# Fitting a minibinder to a Mesorhizobium DUF2293 protein

The surface to be covered lies on a DUF2293 domain-containing protein from Mesorhizobium, where helices and neighbouring loops display a mixture of aromatic and acidic side chains. The binder is a helical minibinder of 86 residues. However plausible, all structures and binding effects here are computed, not measured.

Target sequence: MTAPTGRRRAIAKALTALLPLAPYADMEKIRTDAGSVHMKTLPPTIAVWLATIAHIRHMHTDYEKLLAEGYDRDSARFFVIEQTNIMLTRWRATRLLDADDEEE

Starting binder sequence: SEENRRQVAALVAEVRAEVLAEAQRRFGDELEPVRGAVEEEMEPALGQLARQIAGGNLRKKLRIGRLLARAMIQFAERLVREHRAQ

The predicted pose of the binder on its target:
């Protein structure tokens, strides 16, 4: 039982703590995804993390290109870990992606 | 720690050998023209592996090692396929 405004506020707080220097446009996309119905059962901090990683993969790495070249999802995700972490570091993220974190 | 470094080094060596052996089994003679390219690209991937497993337990190290091996086989397959098309 979580009121919509309570969850939205928790997501916004978690996102700001995770990505203090991310551009506003990226932050808005991540916030929207983290608040989506498919993530409603996840704790806000976990939803924000997963949404962040998905967003960076899609928008800021070679992930989609690798999928198009025939790599499966796990392999493509592995190949772009360092690209993802470059972006996370650029945004001063408080957490980095580790290959073990790929256990979604 | 010394045990952790030993585990990481052993896993890196095992993954390298596994990739090359599996690529040889799959592609046979077709591997030869691209073997050097596979080996060259594998080195940064192995460096990434070593960094990713430096702080993990053994189960985590083995899982990540299998992921890298699969990824490198997919890379080798793509190079063989591209060479075949020439």
């Amino acid at each position: 039982m979580t009121a919509p405004t309570g969850r939205r506020r928790a997501i916004a707080k978690a996102l700001t703590a995770l990505l203090p220097l991310a551009p506003y446009a990226d932050m808005e996309k991540i916030r929207t995804d983290a608040g989506s119905v498919h993530m409603k059962t996840l704790p806000p901090t976990i939803a924000v993390w997963l949404a962040t990683i998905a967003h960076i993969r899609h928008m800021h790495t070679d992930y989609e290109k690798l999928l198009a070249e025939g790599y499966d999802r796990d392999s493509a995700r592995f190949f772009v870990i360092e690209q993802t972490n470059i972006m996370l570091t650029r945004w001063r993220a408080t957490r980095l992606l580790d290959a073990d974190d790929e256990e979604e | 720690s010394e045990e952790n470094r030993r585990q990481v080094a052993a896993l890196v060596a095992e993954v390298r050998a596994e990739v090359l052996a599996e690529a040889q089994r799959r592609f046979g003679d077709e591997l030869e023209p691209v073997r050097g390219a596979v080996e060259e690209e594998m080195e940064p991937a192995l460096g990434q592996l070593a960094r990713q497993i430096a702080g993990g337990n053994l189960r985590k190290k083995l899982r990540i090692g299998r992921l890298l091996a699969r990824a490198m086989i997919q890379f080798a397959e793509r190079l063989v396929r591209e060479h075949r098309a020439q």

Each variant carries mutations in the binder and is ranked against the incumbent, the best design so far, from which it is made.

## p.Gln52His

Problem: Gln52 sits in helix 2 of the starting design, which has no reliably modelled position on the target. Does p.Gln52His make a better or a worse binder?

Solution: A worse one, by prediction, so the starting design stays. The variant cannot be placed reliably either, leaving no contacts to explain the result.

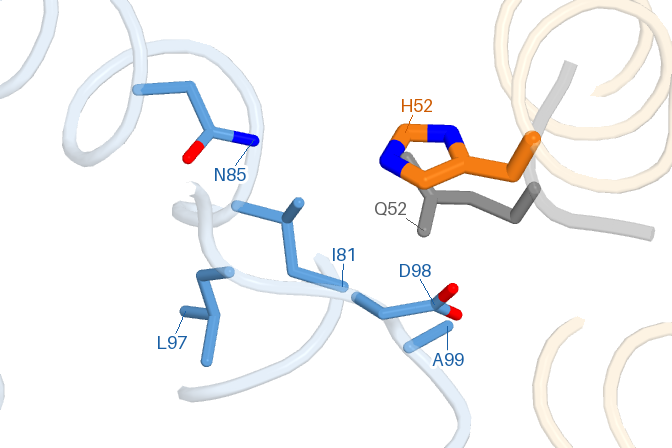
The p.Gln52His site, with the old side chain in gray, the new one in orange, and target residues including Ile81, Asp98 and Ala99 in blue. These views use one predicted model apiece and draw its polar contacts as dashes; the description keeps to bonds found in a majority of the models.

## p.Phe75Met

Problem: Phe75, in helix 3, likewise has no dependable contacts. Is the p.Phe75Met variant worse at binding than the incumbent?

Solution: No, it is predicted to be far better, and becomes the incumbent. The binder now takes a defined position, with Met75 against target Tyr71. Flexible methionine probably fits beside that ring where rigid phenylalanine cannot.

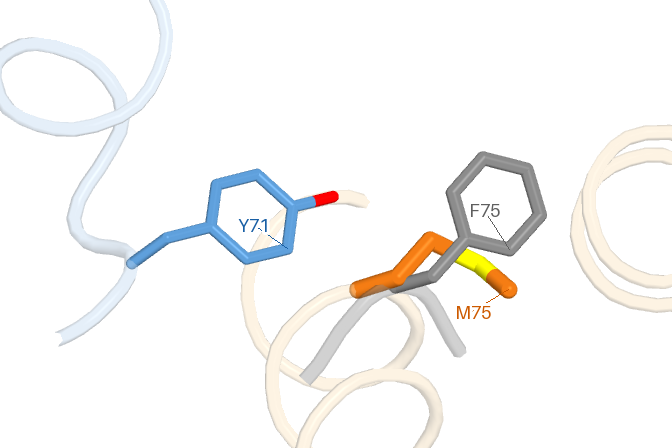
The p.Phe75Met site with target Tyr71.

## p.Gln48Gly/p.Arg78Asp

Problem: Gln48 in helix 2 lies against target Phe78 and Glu82, hydrogen-bonding to the former's backbone. Arg78 in helix 3 forms a salt bridge with target Glu69 and a hydrogen bond with Tyr71. Does p.Gln48Gly/p.Arg78Asp improve affinity?

Solution: No, predicted affinity is far poorer, and both mutations are dropped. The binding position becomes uncertain. Glycine removes a packing side chain and aspartate may repel target Glu69, but their effects cannot be separated.

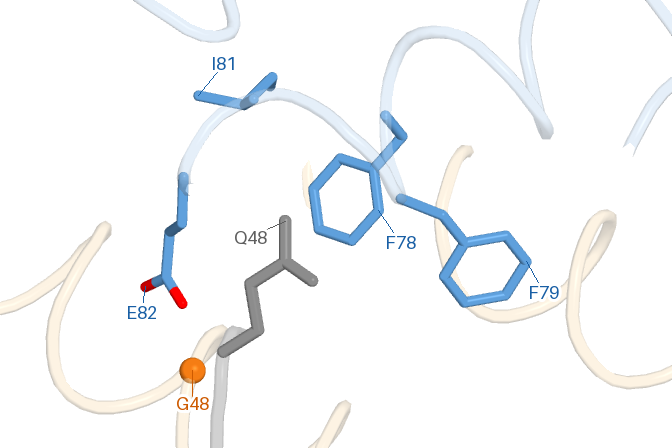
The p.Gln48Gly mutation, overlaid on the incumbent's pose, with target Phe78 and Glu82.

## p.Met75Gln

Problem: Met75 rests against target Tyr71. Would you expect p.Met75Gln to make a better or a worse binder?

Solution: A far worse one in the model, with no settled placement, so methionine stays. Glutamine is similarly long and flexible but polar, which suggests that this spot needs hydrophobic character as well as a suitable shape.

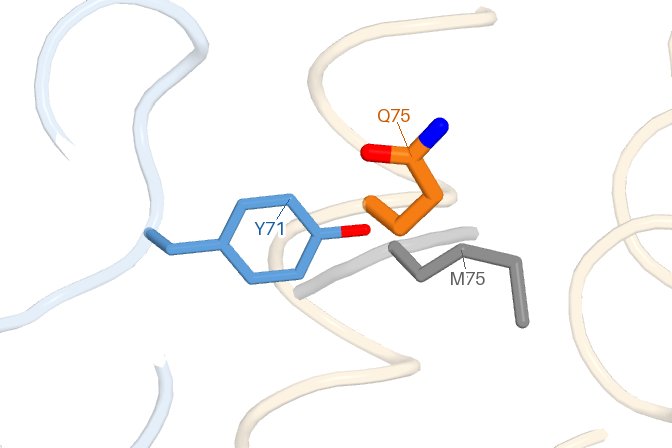
The p.Met75Gln site with target Tyr71.

## p.Arg70Tyr

Problem: Arg70 in helix 3 forms salt bridges with target Asp72 and Asp74. Is the p.Arg70Tyr variant worse at binding?

Solution: Yes, it is computed to be far worse, and arginine is retained. No trustworthy complex emerges. The cause could be the lost charge, a bulky ring fitting poorly beside the aspartates, or both.

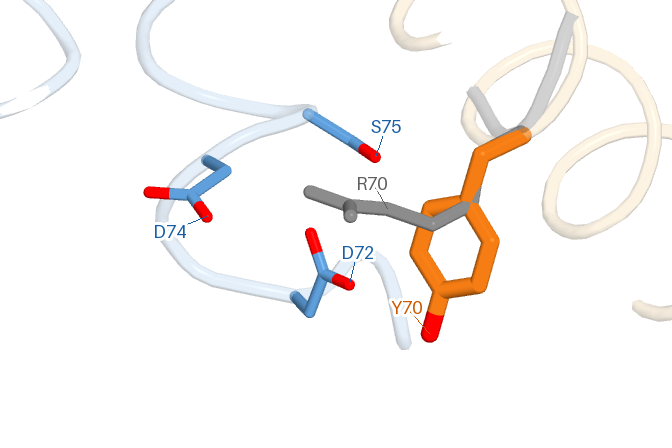
The p.Arg70Tyr mutation, overlaid on the incumbent's pose, with target Asp72, Asp74 and Ser75.

## p.Leu67Tyr/p.Arg78Met

Problem: In helix 3, Leu67 touches target Asp74 and Phe78, while Arg78 engages target Glu69 and Tyr71. Does p.Leu67Tyr/p.Arg78Met give better affinity?

Solution: No, expected affinity is far poorer, and the incumbent stands. The binder loses its defined placement. Tyrosine may crowd the interface and methionine cannot form a salt bridge, so either could be responsible.

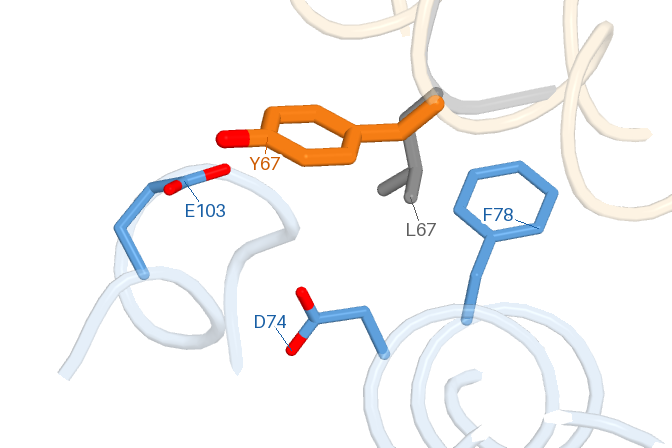
The p.Leu67Tyr mutation, overlaid on the incumbent's pose, with target Asp74, Phe78 and Glu103.

## p.Leu68Arg

Problem: Leu68 in helix 3 leans on target Phe78. Does p.Leu68Arg turn this into a better or a worse binder?

Solution: A worse binder is predicted, so the mutation is discarded. Arg68 still meets target Phe78, but binder Ile64 and Leu67 lose that ring while Ala45 and Ala71 gain it. A long, charged side chain seems to disturb this hydrophobic packing.

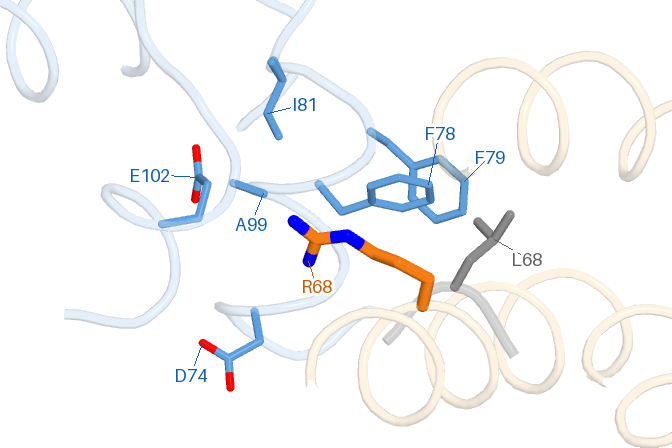
The p.Leu68Arg site with target residues including Asp74, Phe78 and Phe79.

## p.Gly56Lys

Problem: Gly56, in the loop between helices 2 and 3, makes no lasting target contact. Is the p.Gly56Lys variant worse at binding?

Solution: No, it is modelled as far better and takes over as incumbent. Lys56 forms salt bridges with target Asp98 and Asp100, although binder Lys60 gives up its bridge to Asp98. An added positive charge beside this acidic loop probably explains the gain.

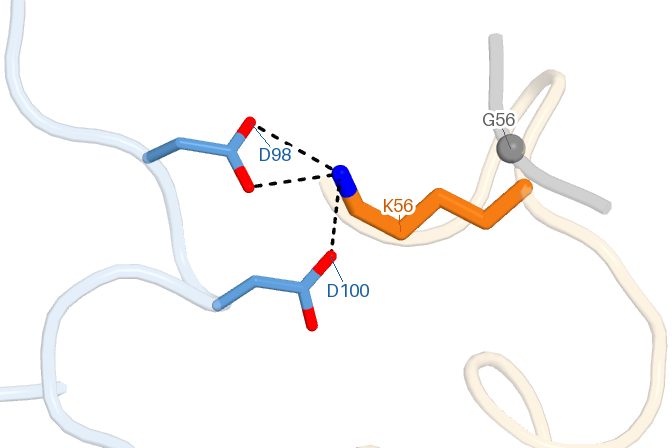
The p.Gly56Lys site with target Asp98 and Asp100.

## p.Gln7Glu/p.Leu68Gly

Problem: Gln7 in helix 1 has no regular target partner, while Leu68 now touches target Phe78 and Phe79. Does p.Gln7Glu/p.Leu68Gly give better affinity?

Solution: Yes, predicted affinity is better, and both mutations are carried forward. Glu7 stays unengaged and Gly68 only grazes target Phe78. Binder Leu49 and Ala71 now reach that ring, and Ile64 meets target Asp100, though Gln52 loses the ring and Arg63 loses target Glu103. Removing bulk may let the helices settle around Phe78, but neither mutation is tested alone.

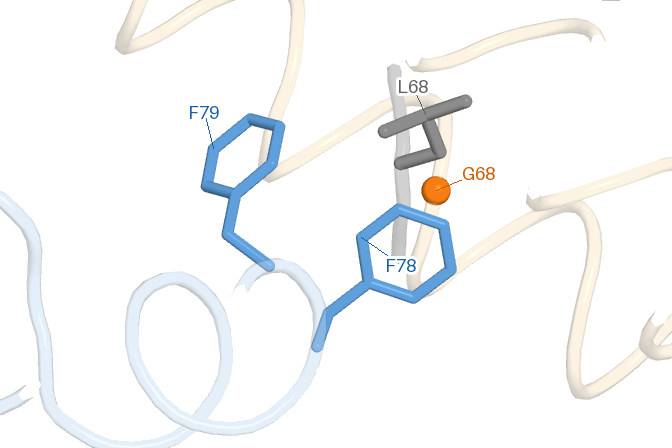
The p.Leu68Gly site with target Phe78 and Phe79.

## p.Gln52Lys

Problem: Gln52 now touches target Ala99 and hydrogen-bonds to its backbone. Is the binder better or worse with p.Gln52Lys?

Solution: Worse, according to the prediction, so glutamine remains. Lys52 touches target Phe78, Ile81 and Ala99 and bonds to the Phe78 backbone, while binder Gln48 loses its hold on Phe78. Lysine appears to displace a useful neighbour.

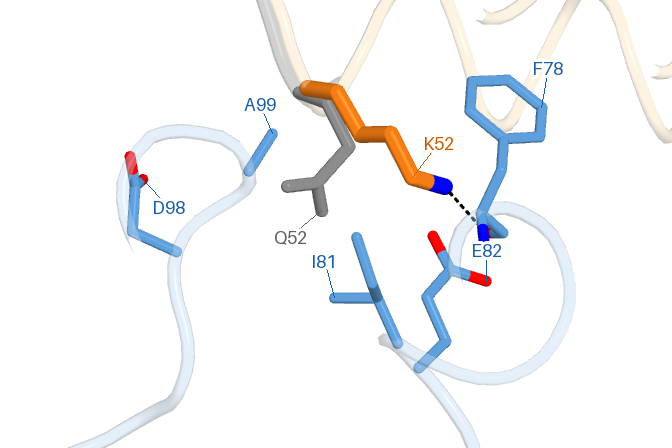
The p.Gln52Lys site with target residues including Phe78, Ile81 and Ala99.

## p.Leu49Tyr

Problem: Leu49 in helix 2 sits against target Phe78. Is the p.Leu49Tyr variant worse at binding?

Solution: No, it is predicted to be equivalent, and the incumbent stays. Tyr49 keeps no consistent target contact, and binder Ile64 parts from target Asp100. Both lost contacts may therefore be minor.

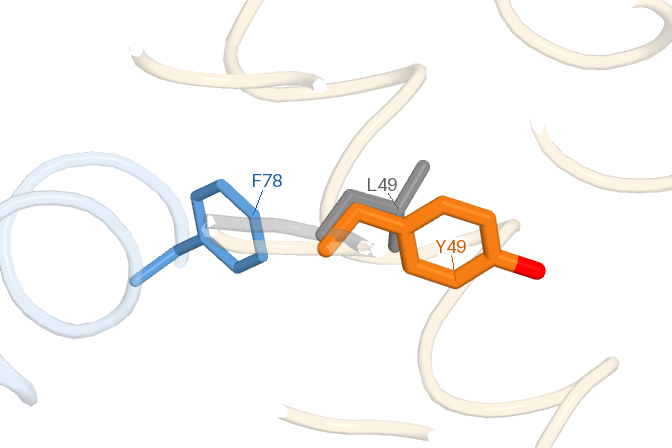
The p.Leu49Tyr site with target Phe78.

## p.Ala45Arg

Problem: Ala45 in helix 2 just brushes target Phe78 and Phe79. Does p.Ala45Arg give better affinity?

Solution: No, computed affinity is about equal, so alanine is kept. Arg45 lies against target Phe79 and hydrogen-bonds to its backbone, but binder Ala71 loses target Phe78. Gain and loss may cancel.

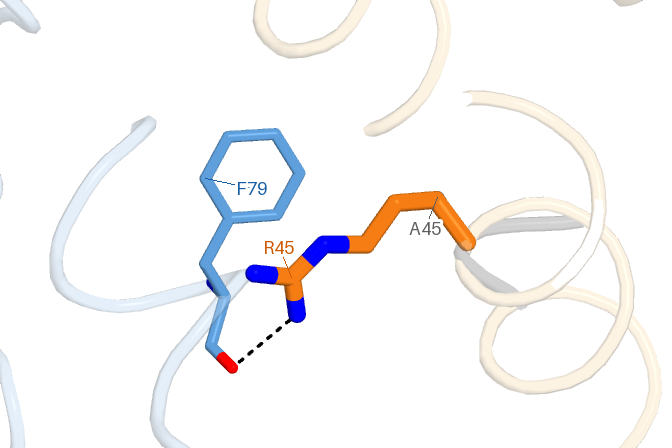
The p.Ala45Arg site with target Phe79.

## p.Gln52Val

Problem: Gln52 holds target Ala99 through packing and a backbone hydrogen bond. Would p.Gln52Val make a better or a worse binder?

Solution: Neither; predicted binding is comparable, and glutamine stays. Val52 touches target Ala99 without the hydrogen bond. Binder Gln48 stops packing against target Phe78, but it and Arg51 gain contacts with target Glu82, which may compensate. Compact valine seems easier to accommodate than lysine or, in the starting design, histidine.

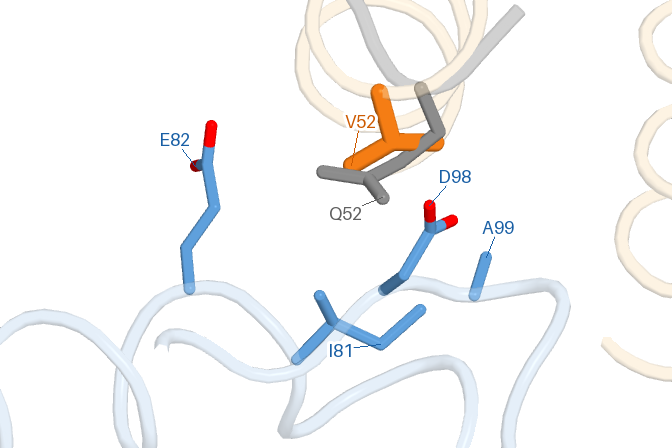
The p.Gln52Val site with target residues including Glu82 and Ala99.

## p.Asn4Asp

Problem: Asn4, early in helix 1, has no stable contact with the target. Is the p.Asn4Asp variant worse at binding?

Solution: No, it is modelled as equivalent and is not adopted. Asp4 also lacks a partner, so its charge is probably too distant to matter.

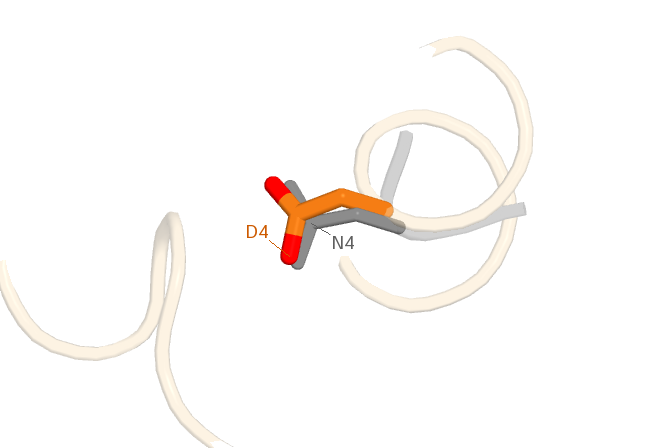
The p.Asn4Asp site, with no target residue near enough to draw.

## p.Arg63Asn/p.Gln74Asn

Problem: In helix 3, Arg63 touches target Asp100, while Gln74 lies against target Tyr71 and hydrogen-bonds to Asp72 and Ser75. Does p.Arg63Asn/p.Gln74Asn improve affinity?

Solution: No, expected affinity is about equal, and neither mutation is kept. Asn63 scarcely reaches target Asp100, and Asn74 preserves glutamine's contacts except the bond to the Asp72 side chain. Binder Leu49 loses target Phe78, and Arg78 loses its bridge to target Glu69. The surviving network apparently suffices.

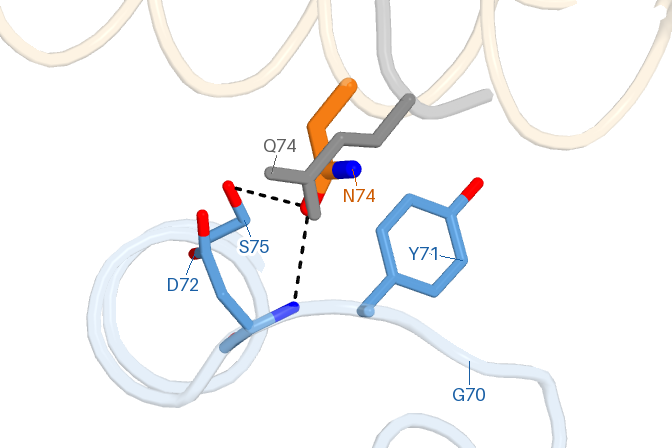
The p.Gln74Asn site with target Gly70, Tyr71, Asp72 and Ser75.

## p.Arg81Lys

Problem: Arg81, late in helix 3, hydrogen-bonds to the backbone of target Glu69. Does p.Arg81Lys make the binder better or worse?

Solution: Neither; it stays comparable in the prediction, and arginine remains. Lys81 makes no persistent contact, suggesting that this peripheral hydrogen bond contributes little.

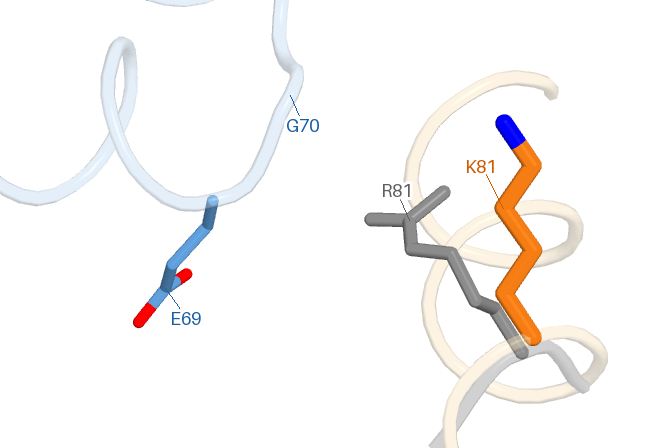
The p.Arg81Lys site with target Glu69 and Gly70.

## p.Arg70Asn

Problem: Arg70 still pairs with target Asp72 and Asp74. Is the p.Arg70Asn variant worse at binding?

Solution: No, predicted binding is equivalent, and the incumbent holds. Asn70 loses both salt bridges and only skims target Ser75. Tyrosine's earlier penalty may thus reflect bulk more than lost charge, although that variant comes from a different incumbent.

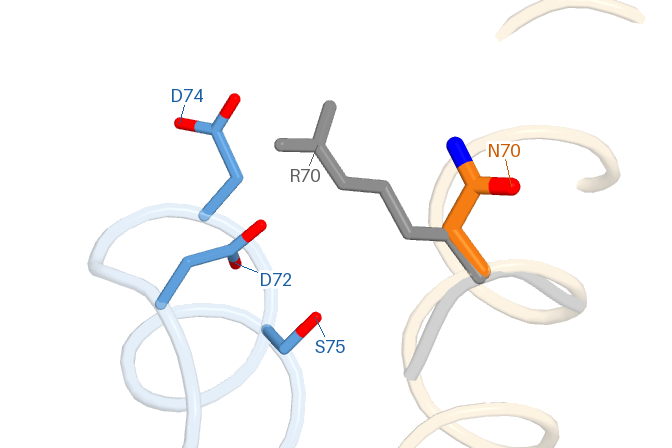
The p.Arg70Asn site with target Asp72, Asp74 and Ser75.

## p.Glu40Arg

Problem: Glu40 in helix 2 has no consistent target partner. Does p.Glu40Arg give better affinity?

Solution: No, modelled affinity is about equal, so glutamate stays. Arg40 finds no partner either. Even against an acidic surface, positive charge probably helps only within reach of a carboxylate.

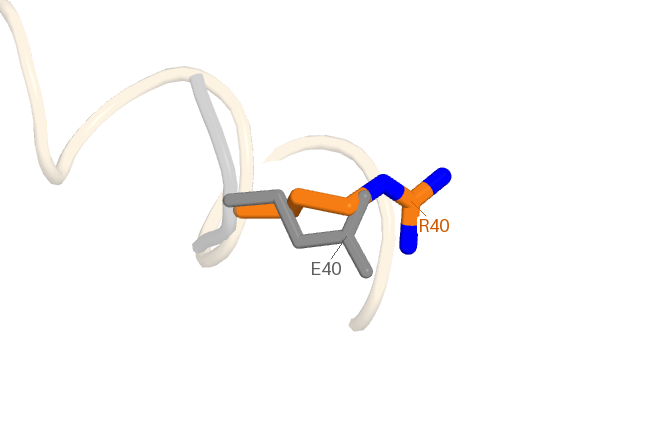
The p.Glu40Arg site, with no target residue close enough to show.

## p.Gln24Arg

Problem: Gln24 in helix 1 makes no sustained target contact. Would you judge p.Gln24Arg to give a better or a worse binder?

Solution: Neither; computed binding is comparable, and the mutation is left out. Arg24 is also unengaged, presumably because it lies outside the interface.

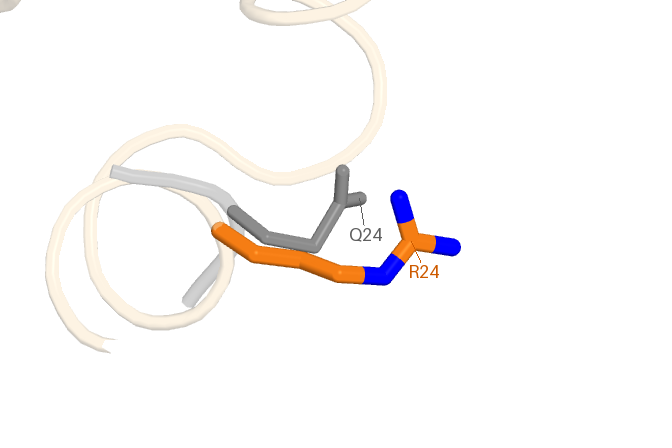
The p.Gln24Arg site, with no target residue within drawing range.

## What the target wants from a binder

The best design overall is p.Gln7Glu/p.Gly56Lys/p.Leu68Gly/p.Phe75Met. It is predicted to bind far better than the start, through a confidently modelled interface.

Final binder sequence: SEENRREVAALVAEVRAEVLAEAQRRFGDELEPVRGAVEEEMEPALGQLARQIAGKNLRKKLRIGRLGARAMIQMAERLVREHRAQ

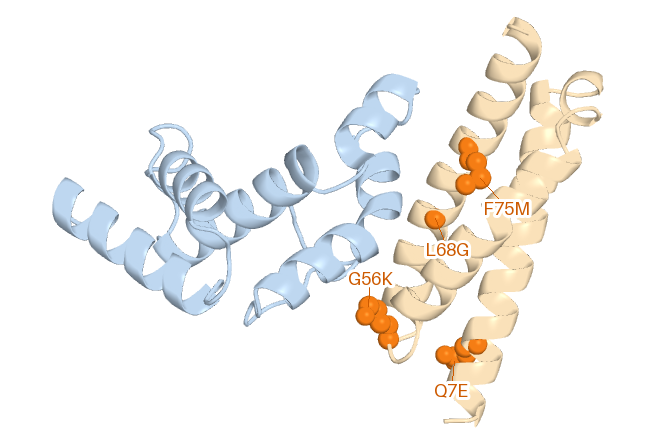
The whole final complex, with the target in pale blue, the binder in pale orange, and side chains that differ from the start as orange spheres.

The predictions favor a binder whose second and third helices cover the target's aromatic residues, with polar and basic side chains around them. Binder position 75 does best with flexible, hydrophobic methionine, which meets target Tyr71 and Phe79. Binder Gln48, Leu49 and Ala71 surround target Phe78, and glycine at 68 appears to leave them room, though it is tested only alongside Glu7.

At the acidic edges, the clearest predicted gain comes from Lys56, which pairs with target Asp98 in the final model while binder Lys60 takes Asp100. Binder Arg51, Arg70 and Arg78 form further salt bridges, and Gln74 hydrogen-bonds to target Asp72 and Ser75. Not every such contact seems essential: asparagine is tolerated at binder positions 63, 70 and 74, valine at 52 and lysine at 81.

The predictions disfavor phenylalanine or glutamine at binder position 75, tyrosine at 70, arginine at 68, and histidine or lysine at 52. Both double mutants that replace Arg78 fare far worse, so it is safest kept, along with Gln48 and Leu67. Single charge changes away from the interface bring no expected benefit.